Researcher: The target is a Planctomycetia protein annotated as similar to beta-lactamase repressor protein.

Target sequence: MTLPGSEMTRSAVPSPTDVELQILRILWANGSCGVGVIHEHLHREKGTNYSTTMKMLSVMLGKGLVKRNETQRPHLYRAAWSRERMGKGLLKDLATKVFEGSVSSLVLNALSNSKASQSDIEEIRQILTEMENRSDE

Starting minibinder: MSDLEFELDEFEEFLDYMQKRHENDPSYTSEELLRAVDEFYEENFGDHPQYAPVYERFRRRFR

Computed backbone of the complex, before any changes:
């Protein structure tokens, strides 16, 4: 069997709406969750009712944003894409659409206009150092 | 899509959630619970009579 082990990473990442992204953040933080747990988080933040959360998860399942494990009750949802892979896809899209494909412009703009803390900047510096080490291959 | 997500398992999961919420939150009354359950049933299963027995059995526990 030929497994295209990176097939999902090479396909376009589905573009979540703002609330779909909020659901993804819940799943990234909590792991696999049932509708009730997701509902509690959404209700607390936006007042969303259970039925709406359930319907949104159904739409997200069809869009490929989440996966569902149906072997038990409650059915468990998990994000289909890691935070990192989703973030890379969304950033690539933003770089293309707003910054004319310039990753450096995107990064500089984010640093100039964000509330990045000094600890965030130090973390970014470490990541850049690691990338330079990798590209010496 | 509602037809994929409103199977009996999904309805029973919602009812379990509502029961736990009622048990764990003293301010959440049986009247509020029944109103939420009635709204959920009407919205999602109003044209699915096969779920009425589960719904009616649950309601009897609170009235």
């Amino acid at each position: 069997m030929t497994l295209p082990g990176s097939e999902m990473t090479r396909s376009a990442v589905p573009s979540p709406t703002d609330v779909e992204l909020q659901i993804l953040r819940i799943l990234w933080a909590n792991g696999s969750c049932g509708v009730g747990v997701i509902h509690e988080h959404l209700h607390r933040e936006k007042g969303t009712n259970y039925s709406t959360t359930m319907k949104m998860l159904s739409v997200m399942l069809g869009k490929g944003l989440v996966k569902r494990n149906e072997t038990q009750r409650p059915h468990l949802y998990r994000a289909a894409w890691s935070r990192e892979r989703m973030g890379k896809g969304l950033l690539k899209d933003l770089a293309t659409k707003v910054f004319e494909g310039s990753v450096s412009s995107l990064v500089l703009n984010a640093l100039s206009n964000s509330k990045a803390s000094q600890s965030d900047i130090e973390e970014i510096r470490q990541i850049l150092t690691e990338m330079e080490n990798r590209s010496d291959e | 899509m509602s037809d994929l997500e409103f199977e009996l398992d999904e309805f029973e999961e919602f009812l379990d959630y509502m029961q736990k919420r009622h048990e764990n939150d003293p301010s959440y009354t049986s009247e509020e619970l029944l109103r939420a359950v009635d709204e959920f049933y009407e919205e999602n299963f109003g044209d699915h009579p096969q779920y009425a027995p589960v719904y009616e059995r649950f309601r009897r526990r609170f009235r």

Modeller: Every structure and effect discussed here is predicted, and none comes from a measurement.

Researcher: If I introduce F14W and Y17H into the binder, does binding go down?

Modeller: Yes, predicted binding drops sharply. Both sit in helix 1, where F14 rests against target Y50, while Y17 lies across target G36, H39, E40 and Y50 and hydrogen-bonds to H39 and E40. The variant has no reliable placement. Histidine may be too short, or tryptophan too bulky.

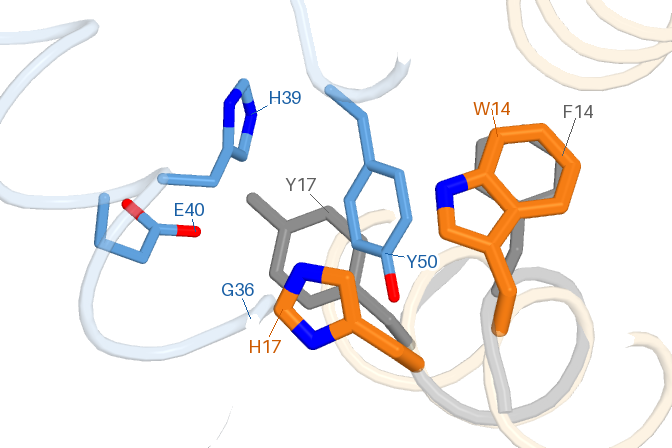
F14W and Y17H overlaid on the earlier pose near target G36, H39, E40 and Y50, with old side chains gray, new ones orange and target residues blue. Dashes in these pictures mark polar contacts in a single prediction; the description keeps to bonds found in a majority of the models.

Researcher: Back on the starting design, how do M1N, E10W, E12Q and D16Q change binding?

Modeller: They badly erode predicted binding. Binder E12 and D16 form salt bridges with target R73, which neutral glutamine cannot do. That is a plausible cost, but E10W also adds bulk close to the target, and no dependable complex emerges to separate the effects. Binder M1 has no stable contact to lose.

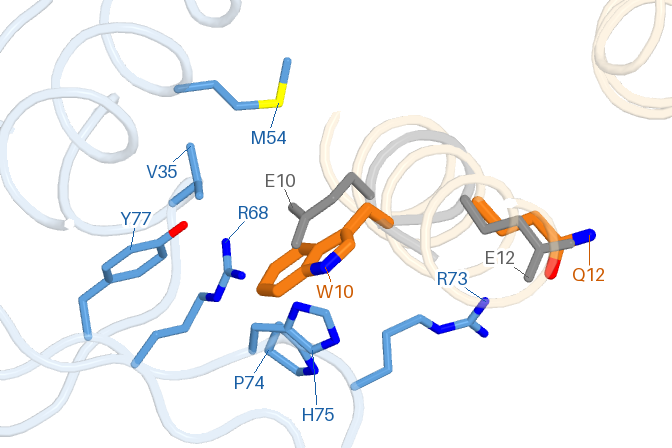
E10W and E12Q overlaid on the earlier pose near target V35, M54, R68 and R73.

Researcher: Does the binder bind better with E10P and E13R?

Modeller: No, it is predicted to be far worse, with no clear docking position. Binder E13 lies against target R73 and P74 and hydrogen-bonds to the H75 backbone. Arginine there may repel R73, and proline probably disrupts helix 1.

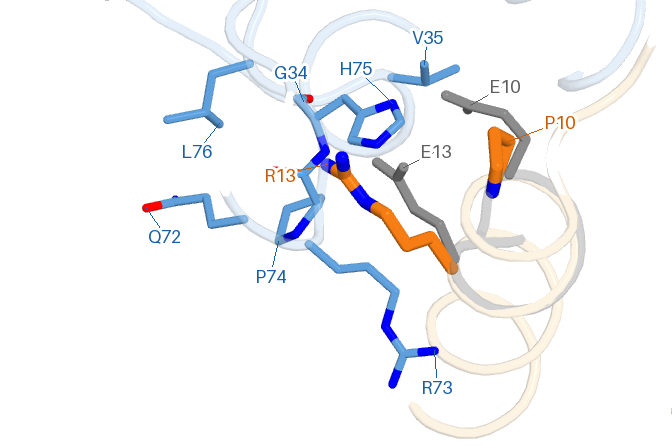
E10P and E13R overlaid on the earlier pose near target V35, R73, P74 and H75.

Researcher: In your view, do F6Y, E13D, F40V and D47K make it stick better?

Modeller: No, they make modelled binding worse. Binder F6 touches target M54, E13 meets the target's R73 loop, and F40 in helix 2 covers target Y50, S51 and M54. D47, in a binder loop, has no lasting contact. The variant's placement is uncertain, so I cannot single out a swap.

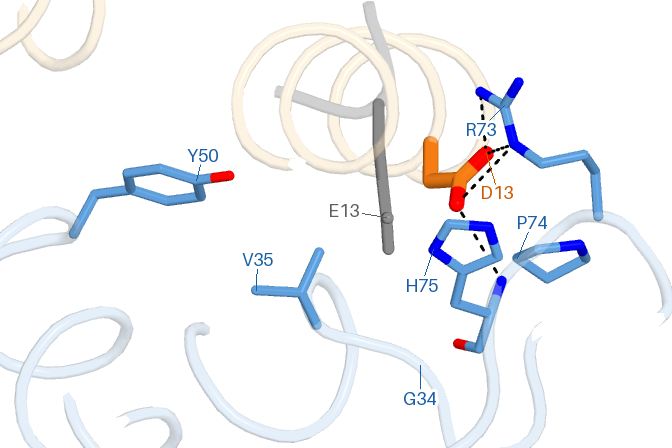
E13D near target R73, P74 and H75.

Researcher: Is binding impaired by E10T and F14I?

Modeller: Yes, it is predicted to be impaired. T10 settles against target V35 and M54, which E10 only grazes, and I14 reaches both while keeping target Y50. But the binder shifts: F6 gains target L57, S58 and L61, while D16 loses its bridge to target R73 and Y17 its packing against target H39. The new hydrophobic contacts apparently fail to compensate.

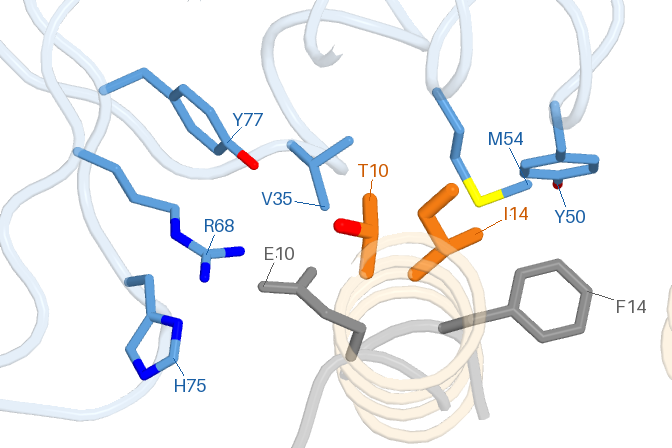
E10T and F14I near target V35, Y50 and M54.

Researcher: Explain briefly how E13F and F14L change binding.

Modeller: They weaken predicted binding and leave the binder without a trustworthy position. Phenylalanine cannot reproduce E13's side-chain hydrogen bond to the target H75 backbone, and leucine removes the ring that meets target Y50. Either could matter.

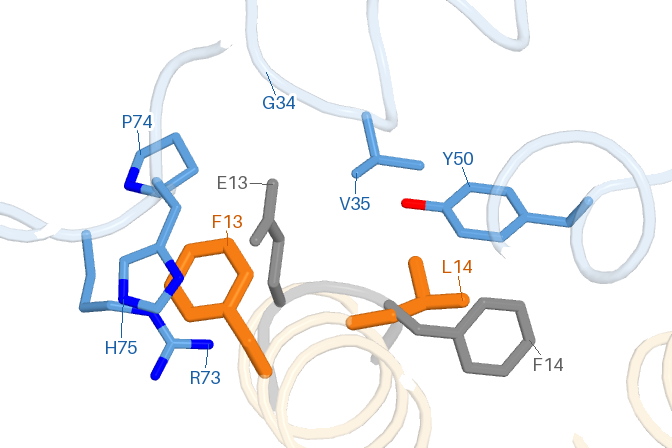
E13F and F14L near target Y50, R73, P74 and H75.

Researcher: Does it bind better with E5R, F40V, H48F and R63Q?

Modeller: No, the prediction is about the same, so the starting design remains the current lead. V40 gives up the ring's packing and only brushes target S51, but binder E43 and N44 gain packing against target K55 and M54 respectively, perhaps offsetting that. The other swapped positions have no regular contact before or after.

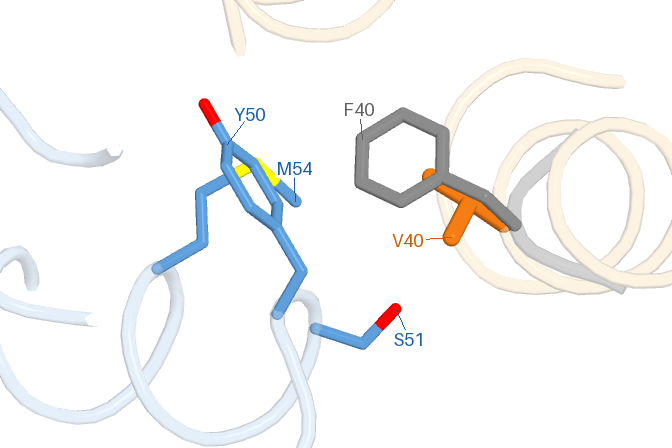
F40V near target Y50, S51 and M54.

Researcher: If I introduce D9H and Y17R, does binding go down?

Modeller: Yes, computed binding falls steeply, and no reliable pose remains. Binder D9 only skims target R73 and H75, whereas Y17 is closely engaged around target H39 and E40. Both rounds replacing this tyrosine suggest its ring and hydroxyl matter, though neither changes it alone.

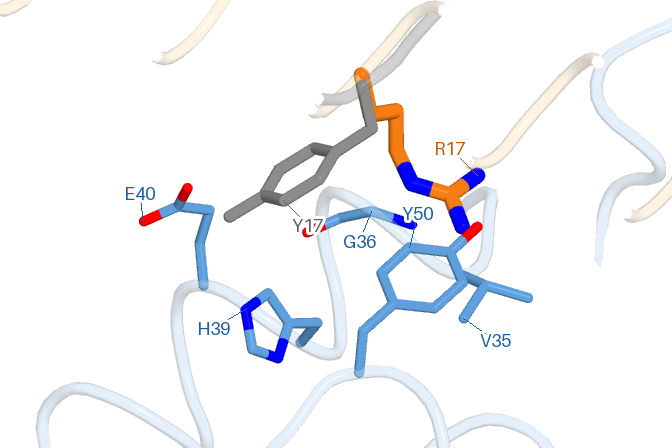
Y17R overlaid on the earlier pose near target G36, H39, E40 and Y50.

Researcher: Would you expect just F6Y and E13D to make it stick better?

Modeller: Yes, they improve predicted binding, and this becomes the current lead. Y6 still touches target M54, adds packing against target S58 and R68, and hydrogen-bonds to target Y77 and the M54 backbone. The shorter D13 keeps E13's contacts and adds a salt bridge to target R73, although binder D16 loses its own. Binder D9 also pairs with target R68. The earlier setback with these swaps therefore seems to involve F40V, D47K or both.

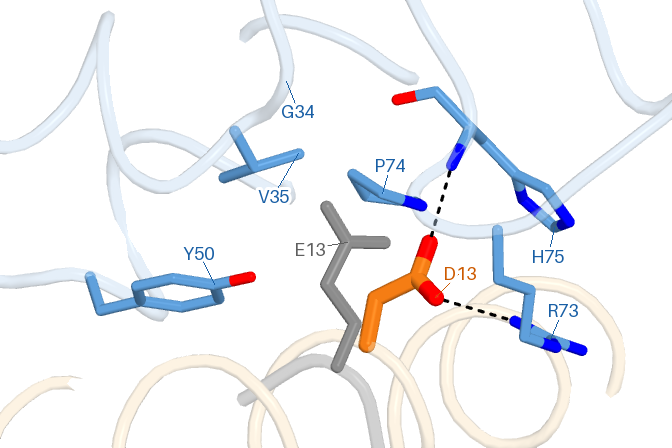
E13D beside target R73, P74 and H75.

Researcher: On that lead, is binding impaired by F40V and F62Y?

Modeller: Yes, the prediction shows it impaired. V40 loses the phenylalanine's hold on target Y50, S51 and M54, while binder position 62, in helix 3, stays out of the interface. Binder Y6 also loses its bond to the target M54 backbone, and D9 its bridge to target R68. Shrinking position 40 may leave a gap in this background, though F62Y could contribute indirectly.

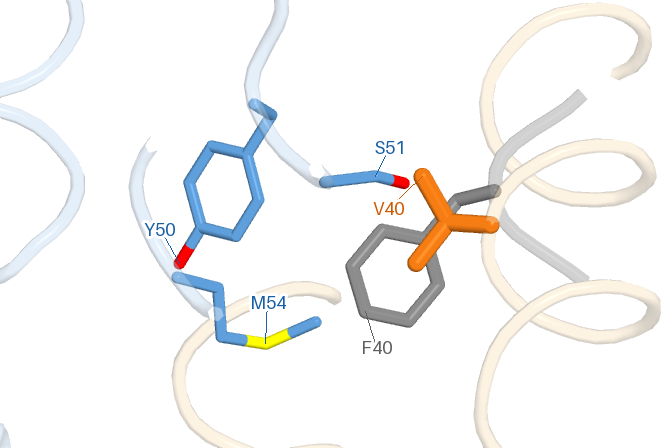
F40V beside target Y50, S51 and M54.

Researcher: What do E12D and F14I do to binding?

Modeller: They severely erode modelled binding, with no convincing bound arrangement. Aspartate keeps E12's charge but may not reach target R73 as well. Isoleucine replaces the ring against target Y50 with a branched side chain less suited to a helix.

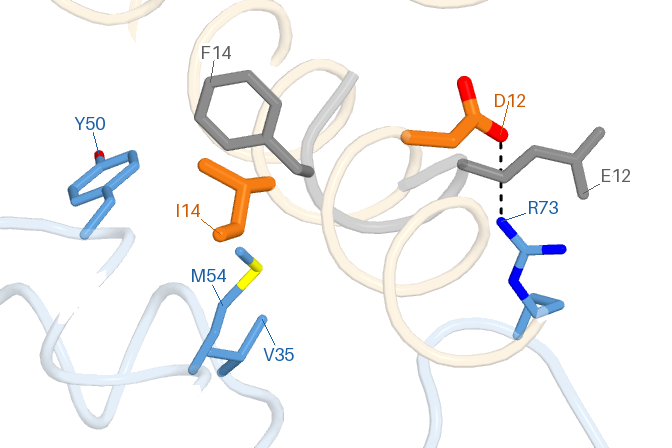
E12D and F14I near target V35, Y50, M54 and R73.

Researcher: Is binding better with F14A, M18F, N24R and F40V?

Modeller: Yes, it is predicted to be better, and all four join the current lead. A14 and V40 still touch target Y50, and F18 now meets it too, unlike M18. R24, previously an unengaged asparagine, forms a salt bridge with target E40. Binder F45 gains target M54, while Y6 loses target R68 and Y77. Removing two rings may make room for a new one against Y50, but the credit belongs to the combination.

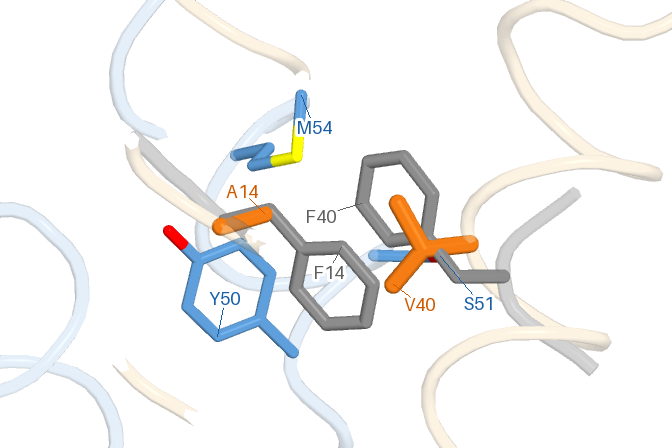
F14A and F40V near target Y50, S51 and M54.

Researcher: If I then add Y6A, A14L, R21P and R24L, does binding go down?

Modeller: Yes, predicted binding drops heavily, and the binder has no settled placement. Y6A removes the ring against target M54 and S58, and R24L removes the charge paired with target E40. L14 may crowd target Y50. Binder R21 only grazes target H39, but proline there could break helix 1.

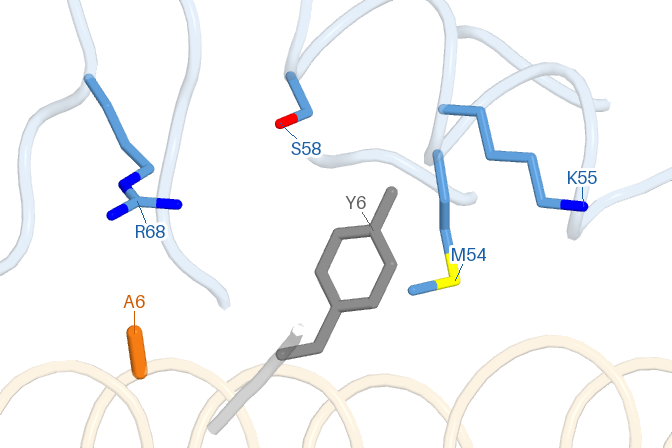
Y6A overlaid on the earlier pose near target M54, K55, S58 and R68.

Researcher: Do you think K20E and E42A make it stick better?

Modeller: Yes, they improve computed binding, and both are carried forward. Neither position, in helices 1 and 2 respectively, engages the target before or after. Elsewhere, binder D9 gains a hydrogen bond to target H75, while E12 gains a backbone hydrogen bond and D16 a salt bridge to target R73. Binder D9 and D13 give up some R73 contacts. The effect appears indirect, and the contacts do not establish its cause.

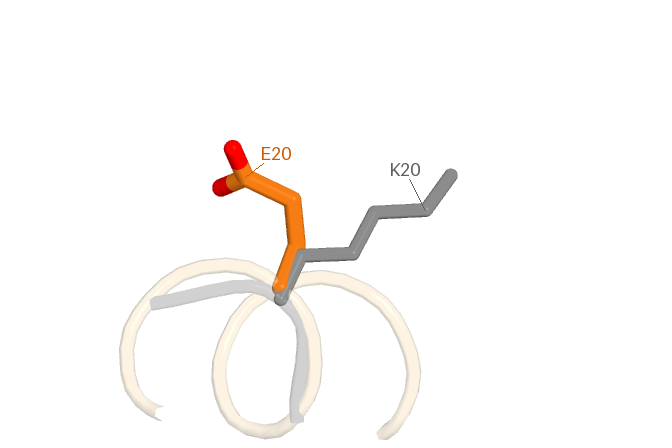
K20E, with no target residue close enough to be drawn.

Researcher: Is binding impaired by D13F, R21K, N44L and R63Q?

Modeller: Yes, it is predicted to be greatly impaired. F13 lies against target R73, P74 and H75, but lacks the aspartate's salt bridge and its hydrogen bond to the target backbone. L44 keeps target M54 but loses the hydrogen bond to target S51. Binder positions 21 and 63 have little or no contact. Packing seems a poor substitute for these polar interactions.

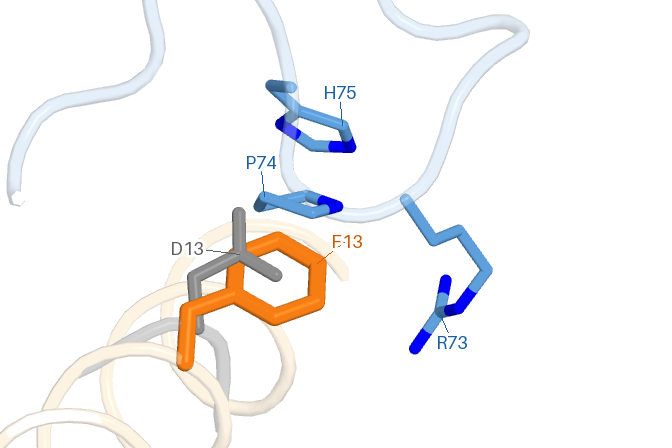
D13F near target R73, P74 and H75.

Researcher: How do D9S and E43R change binding?

Modeller: They leave predicted binding roughly as it is, and neither is kept. S9 retains the hydrogen bond to target H75 with less packing, while binder E10 loses its bond there. R43 still touches target S51 but loses the hydrogen bond to it and the bridge to target K55. Those interactions seem dispensable here, or are offset as binder V40 gains target S51.

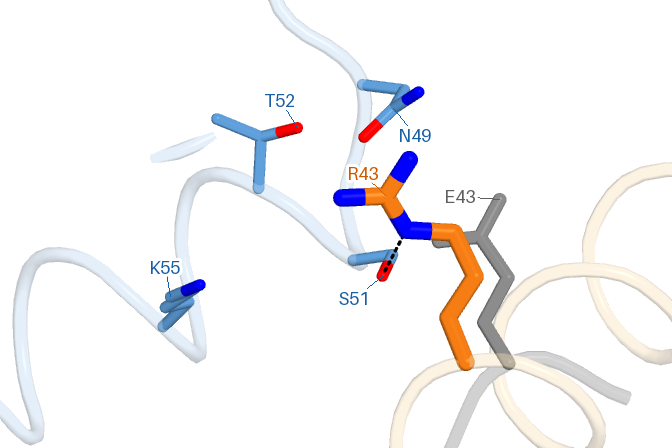
E43R near target N49, S51, T52 and K55.

Researcher: Which design is best overall?

Modeller: The one carrying F6Y, E13D, F14A, M18F, K20E, N24R, F40V and E42A. It is predicted to bind far better than the start, with a confidently modelled interface.

Final sequence: MSDLEYELDEFEDALDYFQERHERDPSYTSEELLRAVDEVYAENFGDHPQYAPVYERFRRRFR

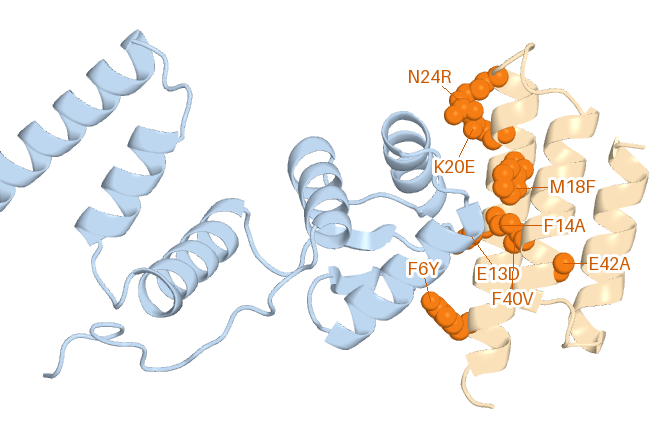
The final complex, with the target pale blue, the binder pale orange and side chains that differ from the start as orange spheres.

Researcher: What does this target want from a binder?

Modeller: The predictions favor an acidic face on helix 1 against the target's R73 to H75 loop. Binder E12, D13 and D16 pair with R73, while D9, E10 and D13 hydrogen-bond to H75. They also favor aromatic Y17 and F18 against target Y50, accompanied by small A14 and V40, and a positive R24 opposite target E40.

On helix 2, polar E39 meets target N49, E43 and N44 bond to target S51, and hydrophobic F45 covers target M54. Binder Y6 comes from a favorable pair of swaps, but is not among the final design's main contacts.

The predictions argue against neutralizing the acids facing target R73, replacing binder Y17, or putting proline in helix 1. Variants with tryptophan, isoleucine or leucine at binder position 14 all fare worse, and the result with V40 depends on what accompanies it. Because every round combines swaps, these preferences are inferences about residues working together.